The target was spore coat protein Z from Bacillus subtilis.

Target sequence: MSQKTSSCVREAVENIEDLQNAVEEDCPTGCHSKLLSVSHSLGDTVPFAIFTSKSTPLVAFGNVGELDNGPCFNTVFFRVERVHGSCATLSLLIAFDEHKHILDFTDKDTVCEVFRLEKTNYCIEVDLDCFCAINCLNPRLINRTHHH

Starting minibinder sequence: QNRFSLAQLKALYRAQGLTSGRFVPPPEISAFLVKLDAATTEEEANREYEKFNKRYWKLALARQ

In silico complex, binder last:
């Protein structure tokens, strides 16, 4: 049966979605009324990367063509917005180094320079069963404030 | 900054450790989980997780 076994990546992303939604549910009602929840970026984000069968992280691009303010950027870090079957909507998290420069993940060594992640409204759709590994990052990276 | 409780963070970090076997050897995963379970503050849990994740990425990038 094609759906009887879930990949470890799909299961992990489903669990991440549940964790993110539980933060929202603990606030307003004490019941499972997601219609009353407000989507927000105030510390409810688990950033993660997912790895292809070649063990390379998925790279996605946002603001292609620069039709919005700011540069075209890339990232390997995402927030799950919705899981539907084996498919997921992922929003892109733009990454900055300690000097507020946008990082370019086509250079693999750049991952170690991440200081701050910010949620964007750019999204991709993925088939989670196509990935073989996942790495969650520390949620403290989301909107991390710069120190002197 | 984040809205997750210590228990929620430890559950997240534990789940990451348990799904890290493609890159991280089982003894290193087990050592991490022991230290994570012993953490009593968010600072302790985050410190252990940061060390584990640096190791994870080092191993993952080395396989490219």
């Amino acid at each position: 049966m094609s759906q009887k076994t879930s990949s470890c990546v799909r299961e992990a992303v489903e669990n991440i979605e549940d964790l993110q939604n539980a933060v929202e549910e603990d606030c307003p009602t004490g019941c499972h009324s997601k219609l009353l929840s407000v989507s927000h970026s105030l510390g409810d984000t688990v950033p993660f990367a997912i790895f292809t069968s070649k063990s390379t992280p998925l790279v996605a691009f946002g603001n292609v063509g620069e039709l919005d303010n700011g540069p075209c950027f890339n990232t390997v870090f995402f927030r799950v917005e919705r899981v539907h079957g084996s498919c997921a909507t992922l929003s892109l998290l733009i990454a900055f180094d300690e000097h507020k420069h946008i990082l370019d993940f086509t250079d693999k060594d750049t991952v170690c320079e991440v200081f701050r992640l910010e949620k964007t409204n750019y999204c991709i759709e993925v088939d989670l069963d196509c990935f073989c590994a996942i790495n969650c990052l520390n949620p403290r990276l989301i909107n991390r404030t710069h120190h002197h | 900054q984040n809205r997750f409780s210590l228990a929620q963070l430890k559950a997240l970090y534990r789940a990451q450790g348990l799904t890290s076997g493609r890159f991280v050897p089982p003894p290193e995963i087990s050592a991490f989980l022991v230290k994570l379970d012993a953490a009593t503050t968010e600072e302790e849990a985050n410190r252990e997780y940061e060390k584990f994740n640096k190791r994870y990425w080092k191993l993952a990038l080395a396989r490219q």

Every structure and effect reported here came from computational prediction rather than measurement.

Once Thr19→Leu was made in the binder's first helix, the predicted interaction stayed about as strong as in the starting design. Threonine had only grazed target Ile134, whereas leucine rested against target Cys8. Elsewhere, contacts formed with target Asn138 and Arg140, while a hydrogen bond to the backbone of target Cys136 disappeared. The exchange brought no evident advantage, and the starting design remained the incumbent.

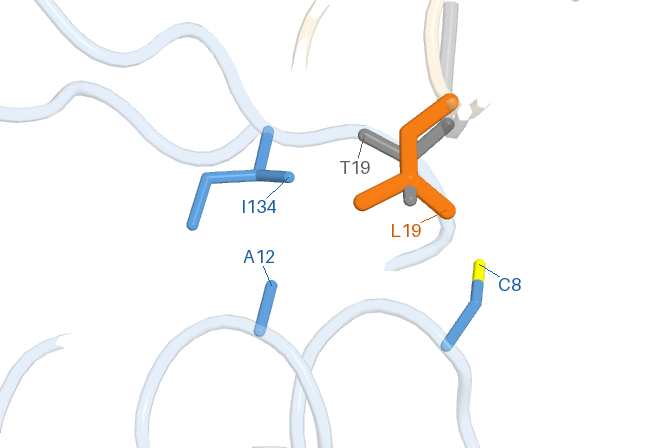
Thr19→Leu, with the old side chain in gray, the new one in orange, and target Cys8, Ala12 and Ile134 in blue. Each close-up shows one of several predicted models, with close polar atoms joined by dashes; only those that persist from model to model count as bonds in the text.

After Gln1→Ser, Glu43→Asp, Asn46→Asp and Tyr56→Trp were made together, the binder was predicted to bind more tightly. In its third helix, Glu43 had made no stable contact, but Asp43 formed a salt bridge with target Arg140. Asp46 paired with the same arginine while keeping the hydrogen bond that Asn46 had made to target Asn138. Further along that helix, Trp56 retained tyrosine's packing against target Phe51 and Asn135, and traded a hydrogen bond to the backbone of target Ile134 for packing against that residue. Binder position 1 remained peripheral. Charge pairing plausibly helped, although no single swap could be credited. All four were carried forward.

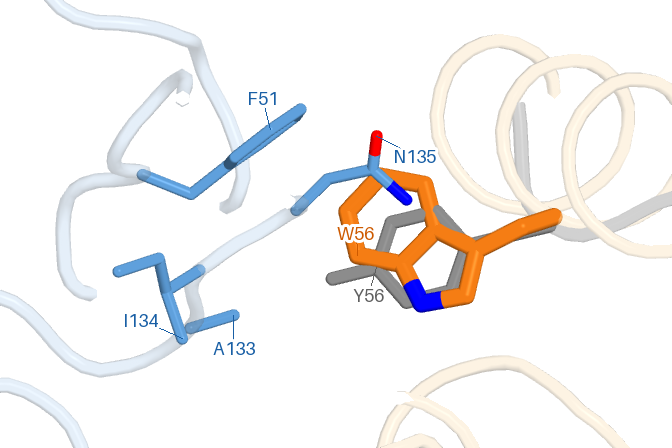
Tyr56→Trp beside target Phe51, Ala133, Ile134 and Asn135.

The next candidate carried Ser1→His at the binder's amino terminus, and the verdict was a predicted loss. Serine had brushed target Leu42, and histidine made equally faint contact with target Gly43 and Asp44. Binder Leu12 lost its packing against target Pro139, and binder Arg22 its hydrogen bond to the backbone of target Ser53. The cost may have been indirect, since the terminal contacts did not explain it.

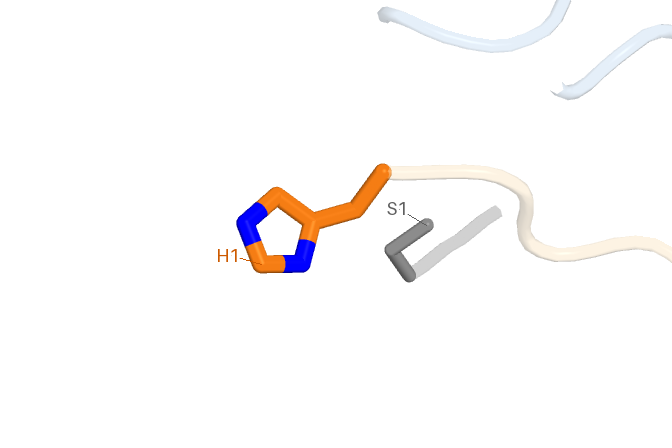
Ser1→His, with no target residue near enough to be drawn.

Once Phe4→Arg was made in the binder's opening loop, the modelled interaction was severely undermined. Phenylalanine had nestled among target Leu19, Val23, Pro139 and the stretch from Gly43 to Val46. With arginine, the binder could not be placed reliably. A charged group was probably a poor match for this largely nonpolar site.

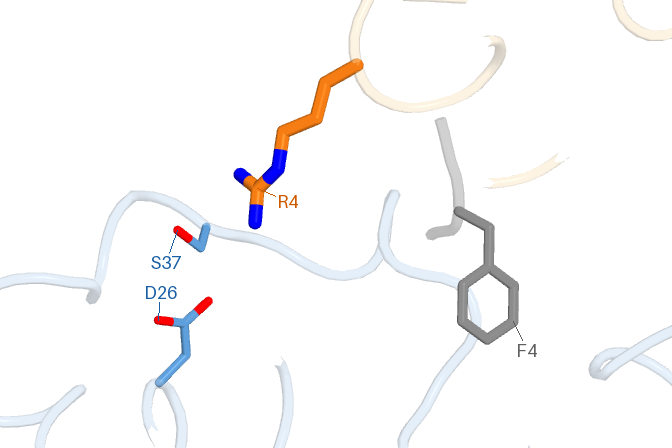
Phe4→Arg near target Asp26 and Ser37, with the old binder superimposed on the new pose.

After Phe4→Ser, the binder was expected to bind more loosely than the incumbent. Serine kept none of the ring's contacts and merely skimmed target Ser39. The binder shifted, its Ser5 forming hydrogen bonds to target Ser41 and Arg140, while its Gln8 and Leu9 left target Leu19 and Pro139, respectively. A small polar side chain apparently could not anchor the loop.

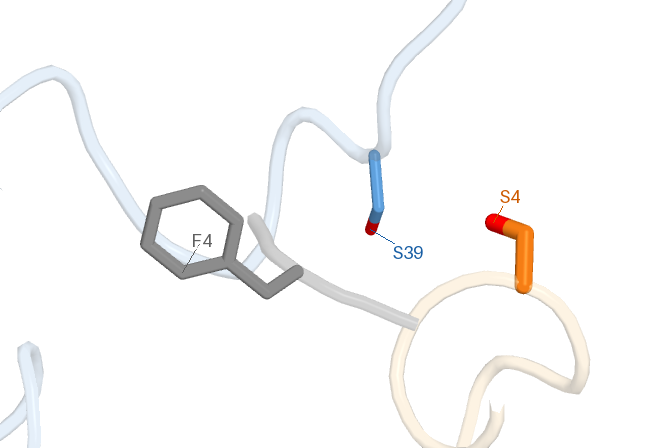
Phe4→Ser near target Ser39, with the old binder superimposed on the new pose.

For Leu18→Glu, in the binder's first helix, the computed verdict was a gain. Neither residue made lasting contact with the target, so the contacts offered no explanation. Glutamate generally suits a solvent-facing position better than leucine does, but whether that mattered here was uncertain. This candidate became the incumbent.

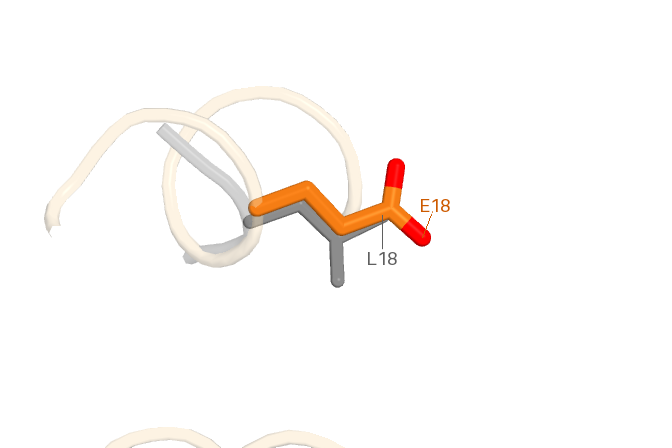
Leu18→Glu, with no target residue within drawing distance.

Once Gln64→Asn was made at the binder's carboxyl terminus, the predicted interaction was essentially preserved. The shorter amide kept the hydrogen bond to the backbone of target Ser55 but no longer lay against target Thr56, suggesting that glutamine's extra reach mattered little. The incumbent kept Gln64.

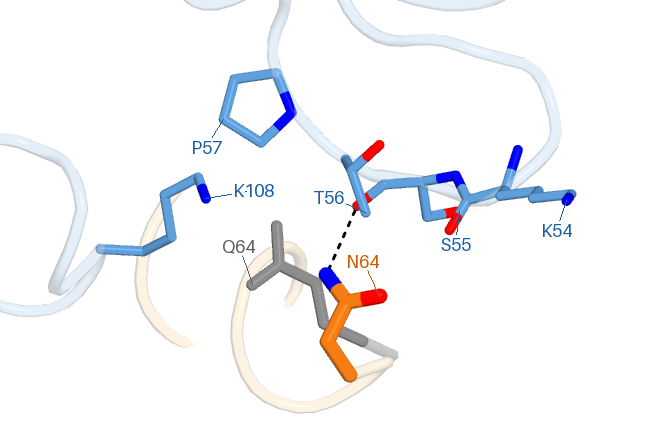
Gln64→Asn beside target Lys54, Ser55, Thr56, Pro57 and Lys108.

After Trp56→Phe in the third helix, the binder was predicted to bind much as before. The smaller ring still met target Phe51 and Asn135, although it no longer packed against target Ile134. Binder Arg3 also gained contacts elsewhere. Either aromatic side chain seemed adequate for this patch, and Trp56 stayed.

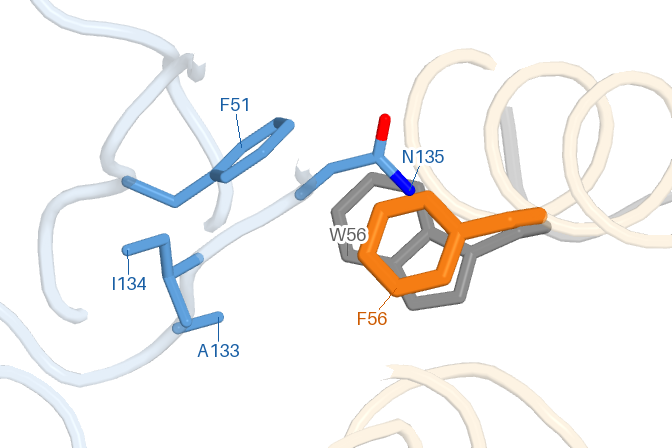
Trp56→Phe beside target Phe51, Ala133, Ile134 and Asn135.

Leu12→Tyr, in the binder's first helix, was judged a large predicted loss. Leucine had fitted among target Leu19, Val46, Cys136 and Pro139, sharing much of the surface used by binder Phe4. The tyrosine candidate yielded no trustworthy arrangement of the complex. Its bulkier ring and polar hydroxyl may have been too much for a confined hydrophobic space.

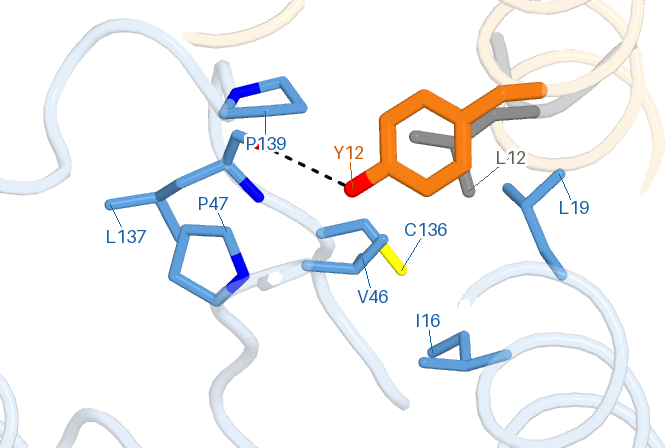
Leu12→Tyr among target residues including Ile16, Leu19, Val46, Cys136 and Pro139.

Once Phe4→Leu was made, the modelled interaction was weakened. Leucine still touched target Leu19 and made a backbone hydrogen bond to target Asp44, but gave up the rest of the ring's packing, including that against target Val23, Val46 and Pro139. Binder Leu12 also lost hold of target Leu19 and Pro139. Alongside the arginine and serine results, this suggested that the site needed a broad ring as well as hydrophobicity.

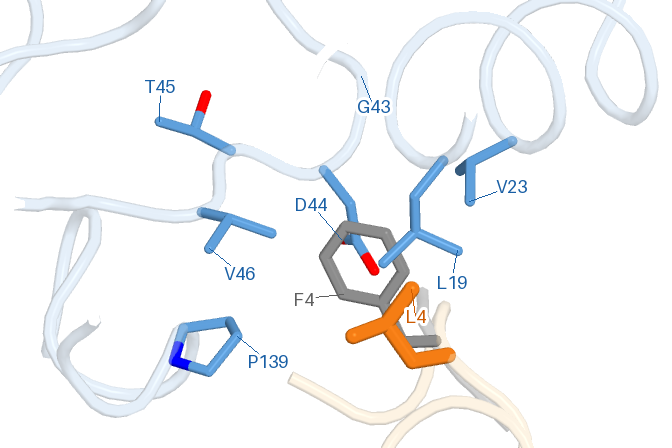
Phe4→Leu among target Leu19, Val23, Gly43 through Val46, and Pro139.

After Gln64→Thr, the binder was expected to bind about as well as the incumbent. Glutamine's hydrogen bond to the target Ser55 backbone and its contact with target Thr56 gave way to packing against target Ser55 and Lys108, with a hydrogen bond to the lysine. As with asparagine, the terminus appeared tolerant of a different polar residue. The swap was not kept.

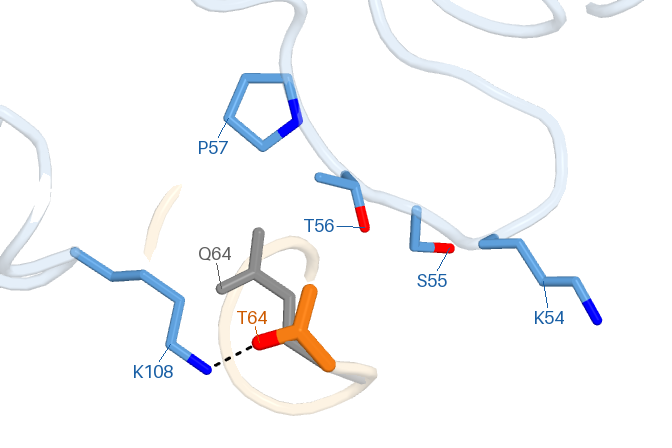
Gln64→Thr beside target Lys54, Ser55, Thr56, Pro57 and Lys108.

The verdict on Tyr49→Leu, in the binder's third helix, was a predicted gain. Tyrosine had leaned on target Cys136 and hydrogen-bonded to its backbone; leucine instead settled against target Leu137 and Asn138. Binder Gln16 now packed against target Cys136, though it lost a hydrogen bond to target Ile134, and binder Tyr13 met target Pro139. A better fit for the compact nonpolar side chain may have outweighed the lost hydrogen bonds. Leu49 joined the incumbent.

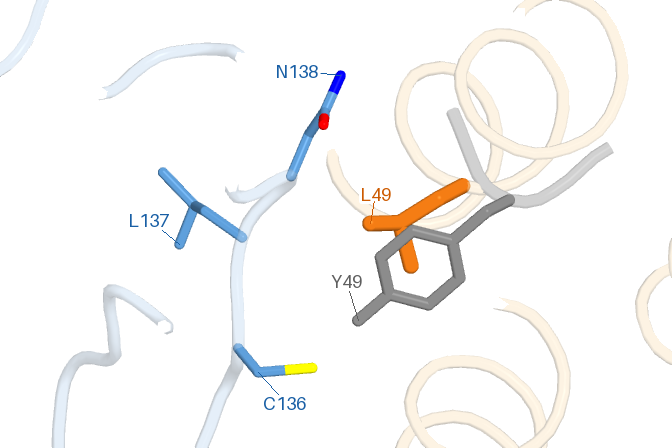
Tyr49→Leu beside target Cys136, Leu137 and Asn138.

Once Asp43→Tyr was made in the same helix, the computed interaction held at about the incumbent's level. The salt bridge from this position to target Arg140 vanished, and tyrosine found no steady partner. That bridge seemed dispensable, perhaps because binder Asp46 could still pair with the arginine. Asp43 was retained.

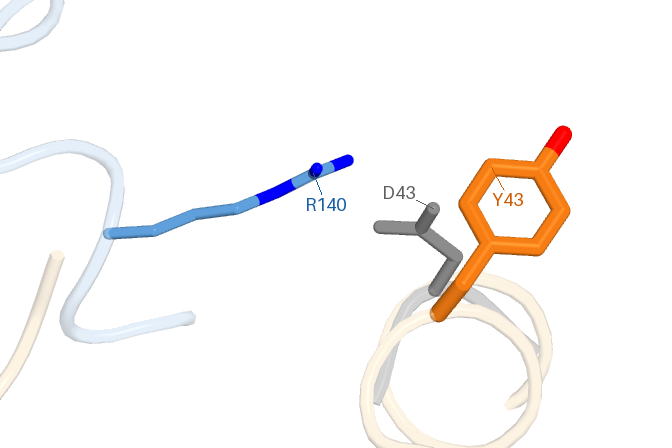
Asp43→Tyr beside target Arg140.

After the combined swaps Arg22→Trp, Trp56→Lys, Trp57→Leu and Gln64→Arg, the binder was predicted to bind far more loosely. Its loop residues Arg22 and Gln64 had hydrogen-bonded to the target backbone at Ser53 and Ser55, respectively. Both original tryptophans had covered target Phe51 and Asn135, with binder Trp57 also reaching target Ala49, Phe77 and Val111. No dependable model of the new contacts emerged. Removing both rings from a hydrophobic patch was a plausible cause, but the four effects could not be separated.

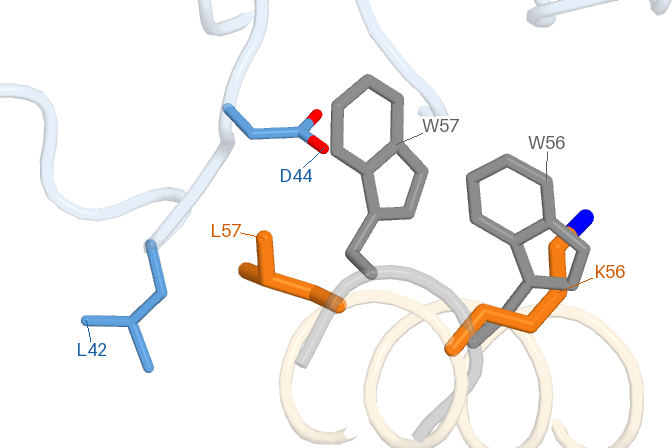
Trp57→Leu and Trp56→Lys near target Leu42 and Asp44, with the old binder superimposed on the new pose.

For Leu12→Val, the verdict was a predicted loss. Leucine had spanned target Leu19, Val46 and Cys136, whereas valine reached only the cysteine. With tyrosine apparently too large and valine too short, this site seemed selective for size.

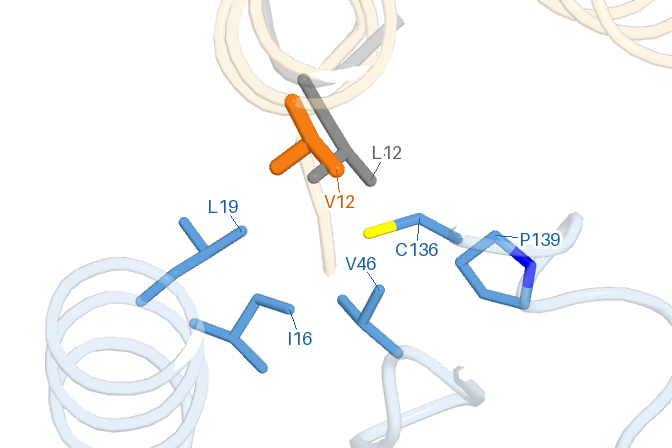
Leu12→Val among target Ile16, Leu19, Val46, Cys136 and Pro139.

The best design overall carried Gln1→Ser, Leu18→Glu, Glu43→Asp, Asn46→Asp, Tyr49→Leu and Tyr56→Trp. Its interface was modelled with confidence, and it was predicted to bind far better than the starting design.

Final sequence: SNRFSLAQLKALYRAQGETSGRFVPPPEISAFLVKLDAATTEDEADRELEKFNKRWWKLALARQ

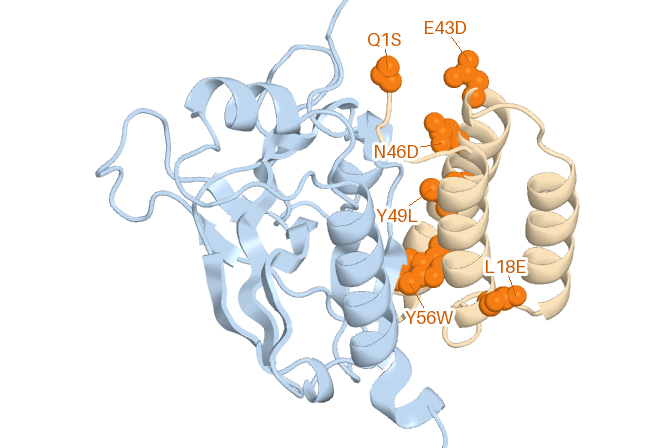
The whole final complex, with the target in pale blue, the binder in pale orange, and side chains that differ from the start as orange spheres.

The predictions favored a binder that covered two hydrophobic patches on the target. Around target Leu19, Val46 and Pro139, they preferred phenylalanine's broad ring at binder position 4 and leucine's intermediate size at position 12. Around target Phe51, they accepted tryptophan or phenylalanine at binder position 56, beside a Trp57 that made extensive contacts but was never varied alone. They also favored leucine over tyrosine at binder position 49, against target Leu137 and Asn138, and glutamate over leucine at binder position 18, outside the contact surface. An acidic partner for target Arg140, such as binder Asp46, appeared useful, though its contribution was not isolated. Binder positions 43 and 64 tolerated the single swaps tried. The predictions argued against histidine at binder position 1, a smaller or charged residue at position 4, a shorter or bulkier one at position 12, and replacing Arg22, Trp56, Trp57 and Gln64 together.